A nanobody modelled against the TonB C-terminal domain-containing protein

The starting design was a 125-residue nanobody (VHH) that sat across strands and an adjoining loop of a TonB C-terminal domain-containing protein from Gammaproteobacteria. All structures and outcomes described here came from computation, and none was measured in the laboratory. Residues are numbered sequentially along each chain, without an antibody numbering scheme.

Target sequence: MAAPAPVQRQLLTSAKPKPAQVATAPQPGPVAQPPSADELLSGARRYAQLEARLDRQQRAYAKIPREKFITARTREYKYAAYMEAWRRKVEAVGKLNYPAEARNEGLSGSLLLTVRISPDGSLVDTTLRRSSGHPVLDRAAQDIVRWAAPYAPFPPDIRAEADMLVITRTWQFLDGRALAGE

Starting nanobody sequence: QVQLQESGGGTVQPGGSLKLSCSAAPESGLYLSFMGWFRQAPGQEREFVAGIWPGGSKTYYADSVKGRFTISRDNAMNAVYLQMNSVKAEDTAVYYCAARVYDDDGELDPNKYYWGQGTQVTVSS

The target's loop residue Ile64 lay against the binder's Phe34, Phe38, Phe48 and Tyr113. In CDR2, Trp53 covered the target's Pro65, Glu67, Arg116 and Met164, while Pro54, Gly55 and Lys58 met Arg116, Asp125 and Val124, respectively. Ser33 in CDR1 and Arg100 in CDR3 both engaged the target's Glu67. Further along CDR3, Tyr102 and Pro110 rested on the target's Phe69, and Asp104 and Asp105 formed salt bridges with its Arg129 and Arg73. A script chose the edits, and each trial was built on and compared with the running best, initially this design.

The first trial, P110N, was far inferior by the score. Pro110 in CDR3 had packed against the target's Phe69, and the asparagine variant could not be placed on the target with confidence. Proline offers a nonpolar ring to an aromatic neighbour and also restrains the backbone, so a flexible, polar replacement may have cost both packing and loop shape.

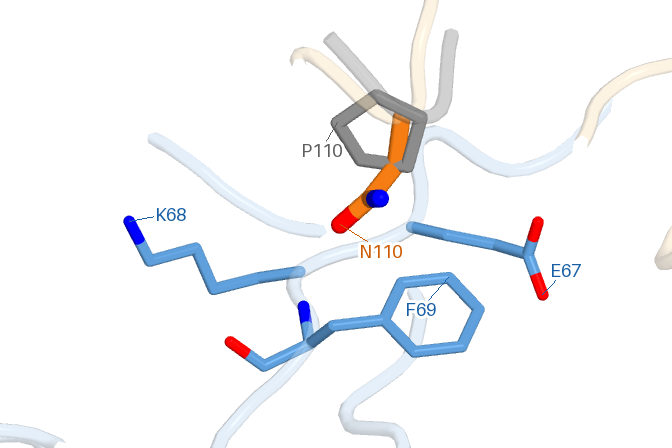
P110N laid onto the earlier pose near Glu67, Lys68 and Phe69, with the old side chain gray, the new one orange and target residues blue. These views use one predicted model apiece and draw its polar contacts as dashes; the discussion ignores those that don't recur across predictions.

With R100N, predicted affinity fell steeply. The binder's Arg100 had formed a salt bridge with the target's Glu67 and a hydrogen bond to the backbone of Pro65. No reliable pose emerged for the variant, plausibly because asparagine has neither the charge nor the reach to serve both partners.

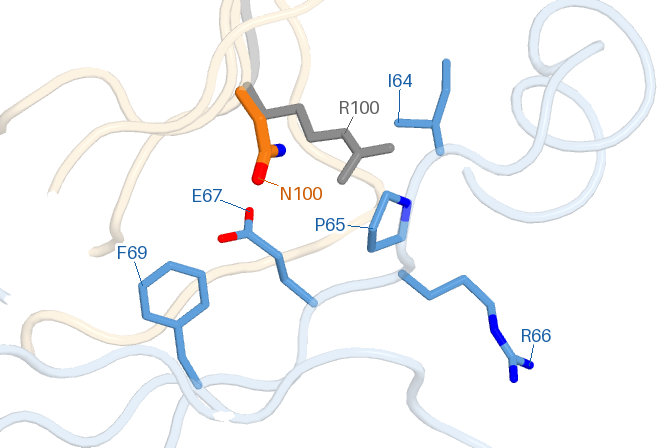
R100N laid onto the earlier pose, with target residues Ile64 to Glu67 and Phe69.

P54V made the modelled interaction much weaker. Pro54 in CDR2 had lain against the target's Arg116, and with valine the placement became uncertain. Since both residues are small and nonpolar, proline's particular shape or its hold on the CDR2 turn probably mattered more than hydrophobicity.

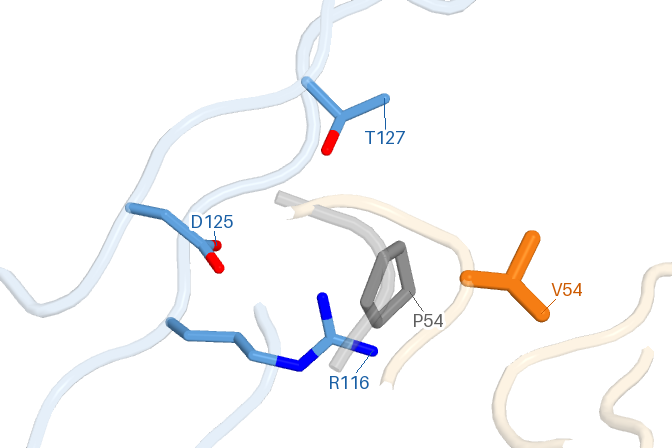
P54V beside the target's Arg116, Asp125 and Thr127.

The CDR3 combination R100I/D105L/N111D also scored far below the running best and gave no dependable pose. It removed the binder's salt bridges from Arg100 to Glu67 and from Asp105 to Arg73. It also put a negative charge at Asn111, which had packed on the target's Arg66 and hydrogen-bonded to the Glu67 backbone. Any of these could have hurt, and this trial did not separate them.

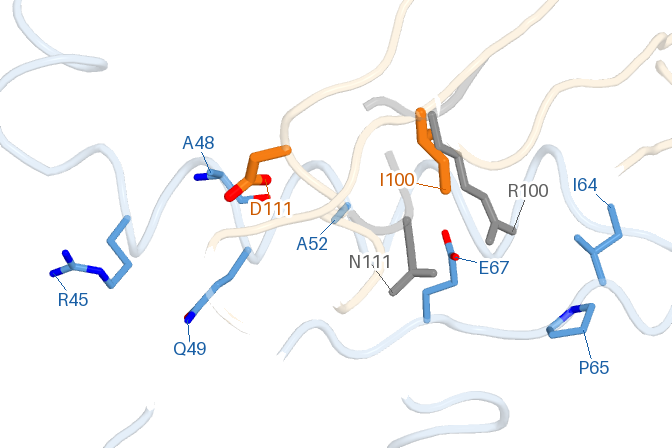
R100I and N111D laid onto the earlier pose, with target residues including Ile64, Pro65 and Glu67.

G55R brought a large fall in predicted affinity. The binder's Gly55 had hydrogen-bonded through its backbone to the target's Asp125. An arginine might seem a natural partner for that aspartate, yet the variant found no convincing position. The close backbone approach may have left little room for a side chain, or the turn may have needed glycine's conformational freedom.

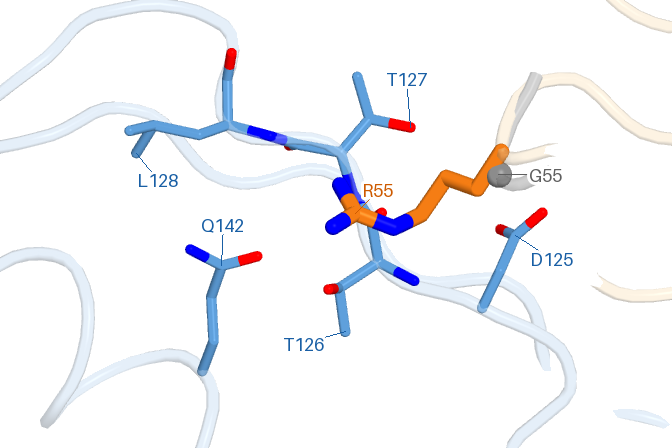
G55R laid onto the earlier pose, near the target's Asp125 to Leu128 and Gln142.

After D109W, the modelled interaction was far weaker. Asp109 in CDR3 had made no steady contact with the target, so the contacts did not explain why the pose became unreliable. A bulky indole could have disturbed the loop next to Pro110, but that remained conjecture.

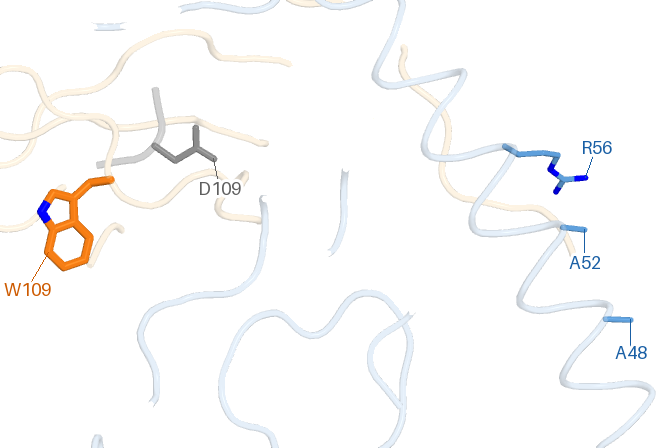
D109W with the target's Ala48, Ala52 and Arg56.

F34L was superior by the score and became the running best. Leucine at this CDR1 position packed on the target's Ile64 as phenylalanine had, keeping the contact nonpolar with less bulk. The neighbouring Ser33 gained a hydrogen bond to the target's Arg116, although the binder's Lys66 also came close to the like-charged Lys63. A small resettling of CDR1 may have accounted for the gain.

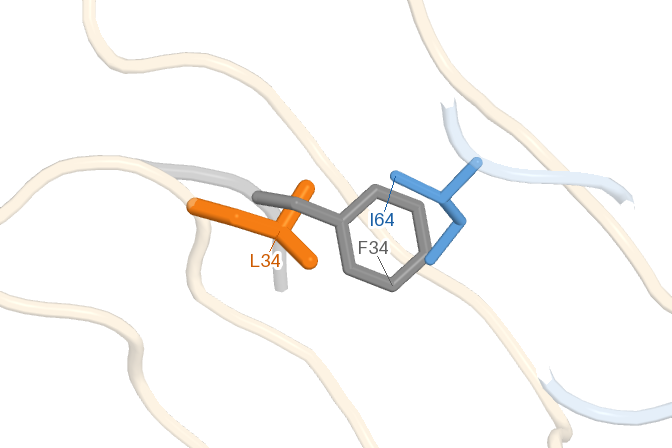
F34L against the target's Ile64.

R100I, made on the Leu34 design, lowered predicted affinity sharply and left the pose unresolved. Isoleucine could replace neither the arginine's salt bridge to the target's Glu67 nor its hydrogen bond to the Pro65 backbone. With polar and nonpolar substitutes both faring badly on their own, the long cationic side chain looked like the important feature.

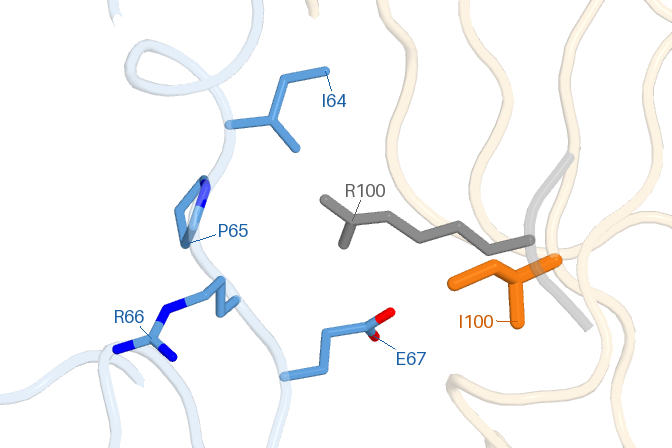
R100I laid onto the earlier pose, beside the target's Ile64, Pro65, Arg66 and Glu67.

Predicted affinity rose with S28R/L34F/W53F, and this variant was carried forward. Arg28 in CDR1, like the serine before it, had no steady target contact, and the restored Phe34 again packed on Ile64. Phe53 kept the tryptophan's contacts with the target's Pro65, Glu67 and Met164 but not those with Arg116 and Asp125. Elsewhere, the binder's Pro110 gained packing on Glu67 and its Lys66 moved away from Lys63, while Ser57 lost a hydrogen bond to the Val124 backbone and Tyr113 lost contact with the target's Tyr61. The smaller ring may have fitted more comfortably, but no single edit could be credited. Evidently Leu34 was not required in this new setting.

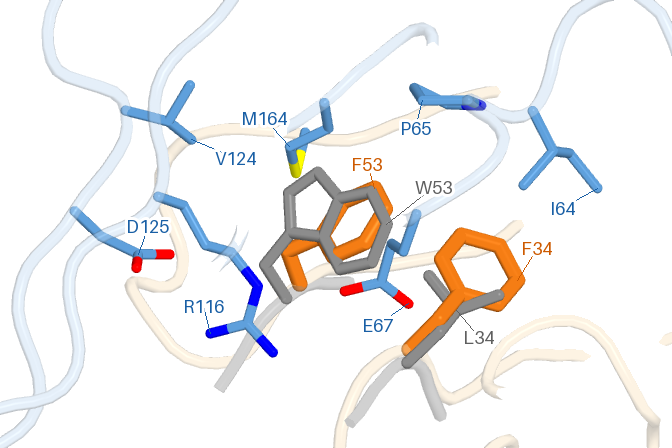
W53F and L34F among target residues including Ile64, Pro65, Glu67, Arg116 and Met164.

F53W/R100Y/Y102V proved far inferior by the score, with no trustworthy placement. It returned tryptophan to position 53, removed Arg100 from its partners Glu67 and Pro65, and shortened Tyr102, whose ring had packed on the target's Phe69 and Arg129. Earlier designs had tolerated Trp53, so the CDR3 edits were the likelier causes, especially given the other results at position 100.

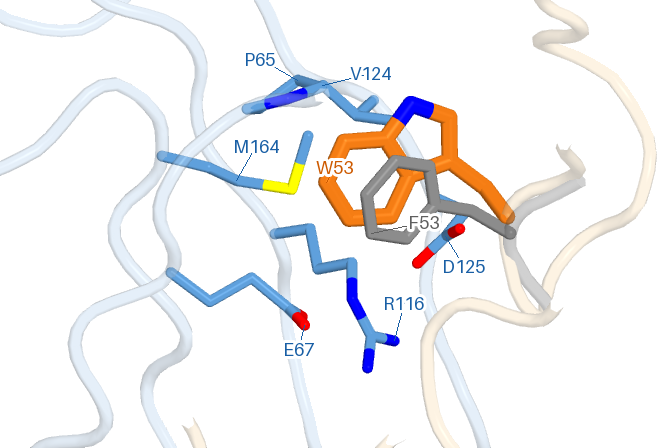
F53W laid onto the earlier pose, with target residues including Pro65, Glu67, Arg116 and Met164.

The modelled interaction weakened greatly with S33D/P54L/N111D, and again the pose was uncertain. The binder's Ser33 had hydrogen-bonded to both Glu67 and Arg116, Pro54 had packed on Arg116, and Asn111 had contacted Arg66 and the Glu67 backbone. Aspartates at 33 and 111 would put negative charge near the target's Glu67 without being able to donate side-chain hydrogen bonds. Replacing Pro54 had already been costly alone, however, so the blame could not be apportioned.

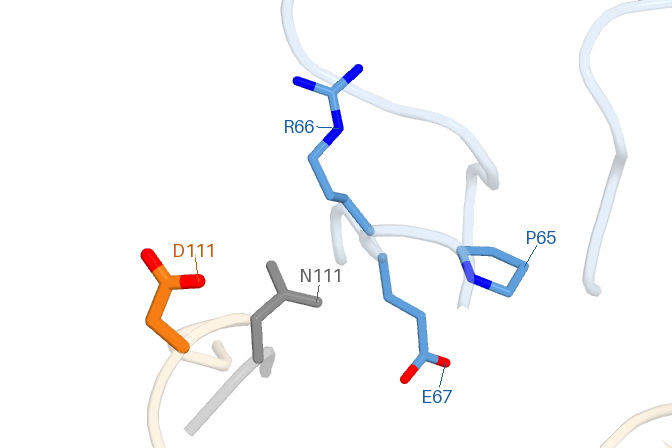
N111D laid onto the earlier pose, beside the target's Pro65, Arg66 and Glu67.

K58D caused a large drop in predicted affinity. Lys58 in CDR2 had packed on the target's Val124, presumably through its aliphatic stem, whereas the aspartate formed a salt bridge with Arg116. The pose shifted, and the binder lost the hydrogen bond from Ser33 to Arg116 and the packing of Phe53 on Met164. The new ion pair apparently did not repay the contacts it displaced.

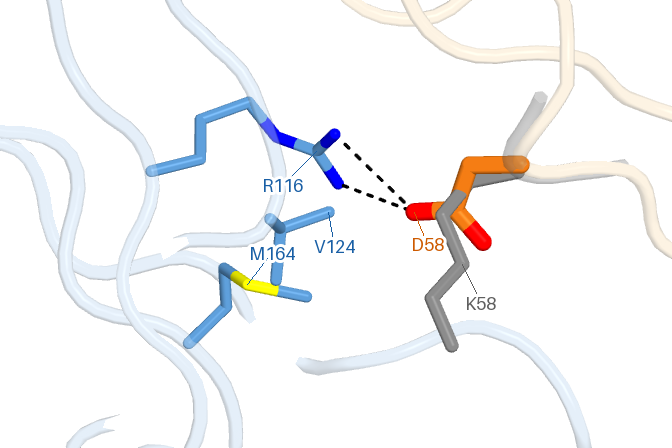
K58D with the target's Arg116, Val124 and Met164.

Y113F strengthened the modelled interaction and took over as the running best. Tyr113 in CDR3 had by then only grazed the target's Ile64, but phenylalanine packed against it. The pose shifted so that the binder's Phe38 also met Ile64, Phe34 moved from Ile64 to Pro65, and Tyr102 gained contact with Thr114. Removing the hydroxyl probably let the ring settle more closely into this nonpolar cluster.

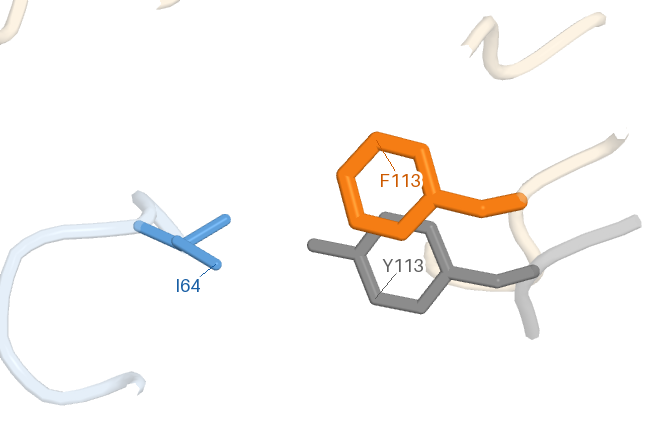
Y113F against the target's Ile64.

F53L/D105M/D109E was inferior by the score, though less severely than the earlier setbacks. Phe53 had been touching the target's Pro65, Glu67, Arg116 and Met164, and leucine retained only Met164. Met105 packed on Arg73 in place of a salt bridge, while Glu109 had no steady contact where the aspartate had brushed Gln8. The binder also lost Asp104's salt bridge to Arg129 and the packing of Lys58 on Val124 and Pro110 on Glu67. New contacts from Ser33 to Phe69, Phe34 to Ile64 and the binder's Arg46 to the target's Tyr61 seemingly fell short of compensating, though the edits' separate effects were unknown.

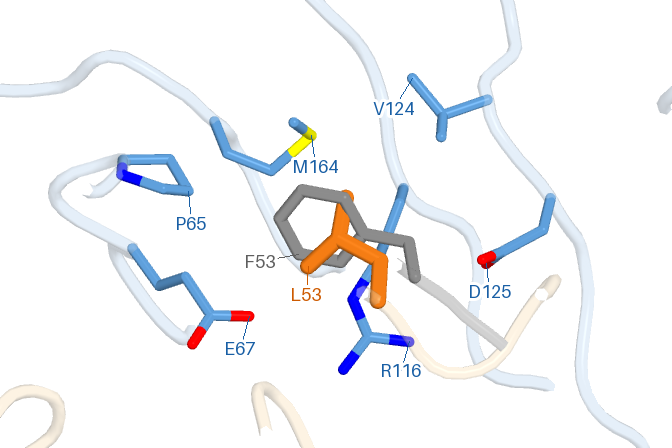
F53L with target residues including Pro65, Glu67, Arg116 and Met164.

With G55D, predicted affinity fell a long way. In place of glycine's backbone hydrogen bond, the new aspartate pressed against the target's Asp125, like charge beside like. The pose shifted, the binder's Lys58 left Val124, and Phe34 moved from Pro65 back to Ile64. Repulsion probably contributed, but arginine had also fared badly here, which suggested a more basic need for glycine's size or flexibility.

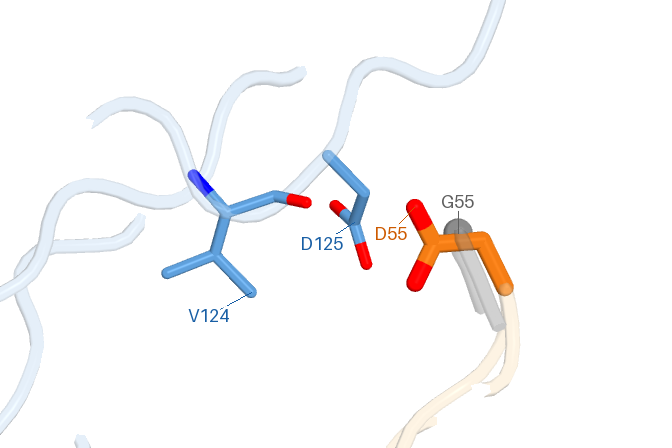
G55D beside the target's Val124 and Asp125.

The best design overall was the one reached with Y113F, carrying S28R/W53F/Y113F relative to the start. It was far superior to the starting design by the score, and its interface was predicted with confidence.

Final nanobody sequence: QVQLQESGGGTVQPGGSLKLSCSAAPERGLYLSFMGWFRQAPGQEREFVAGIFPGGSKTYYADSVKGRFTISRDNAMNAVYLQMNSVKAEDTAVYYCAARVYDDDGELDPNKFYWGQGTQVTVSS

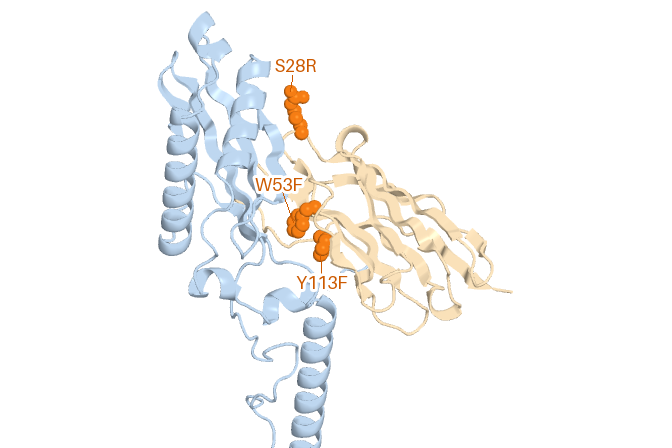
The final complex, with the target pale blue, the binder pale orange and side chains that differ from the start as orange spheres.

For this target, the predictions favored nonpolar packing around Ile64 and Pro65, supplied by the binder's Phe34, Phe38, Phe48, Tyr60 and Phe113, with leucine also workable at 34. An aromatic ring at 53, phenylalanine in the best design, spanned Pro65 to Met164. The target's Glu67 was best served by Arg100, with the neutral hydrogen-bond donors Ser33 and Asn111 alongside. Pro54, Gly55, Lys58 and Pro110 each seemed to need their original side chain or backbone character. Tyr102 on Phe69, and the acidic Asp104 and Asp105 facing Arg129 and Arg73, completed the interface, although none was changed in isolation. The predictions argued against replacing Arg100 or those prolines, adding a side chain at 55, putting tryptophan at 109, or introducing an acid at 58, even where it offered a new salt bridge.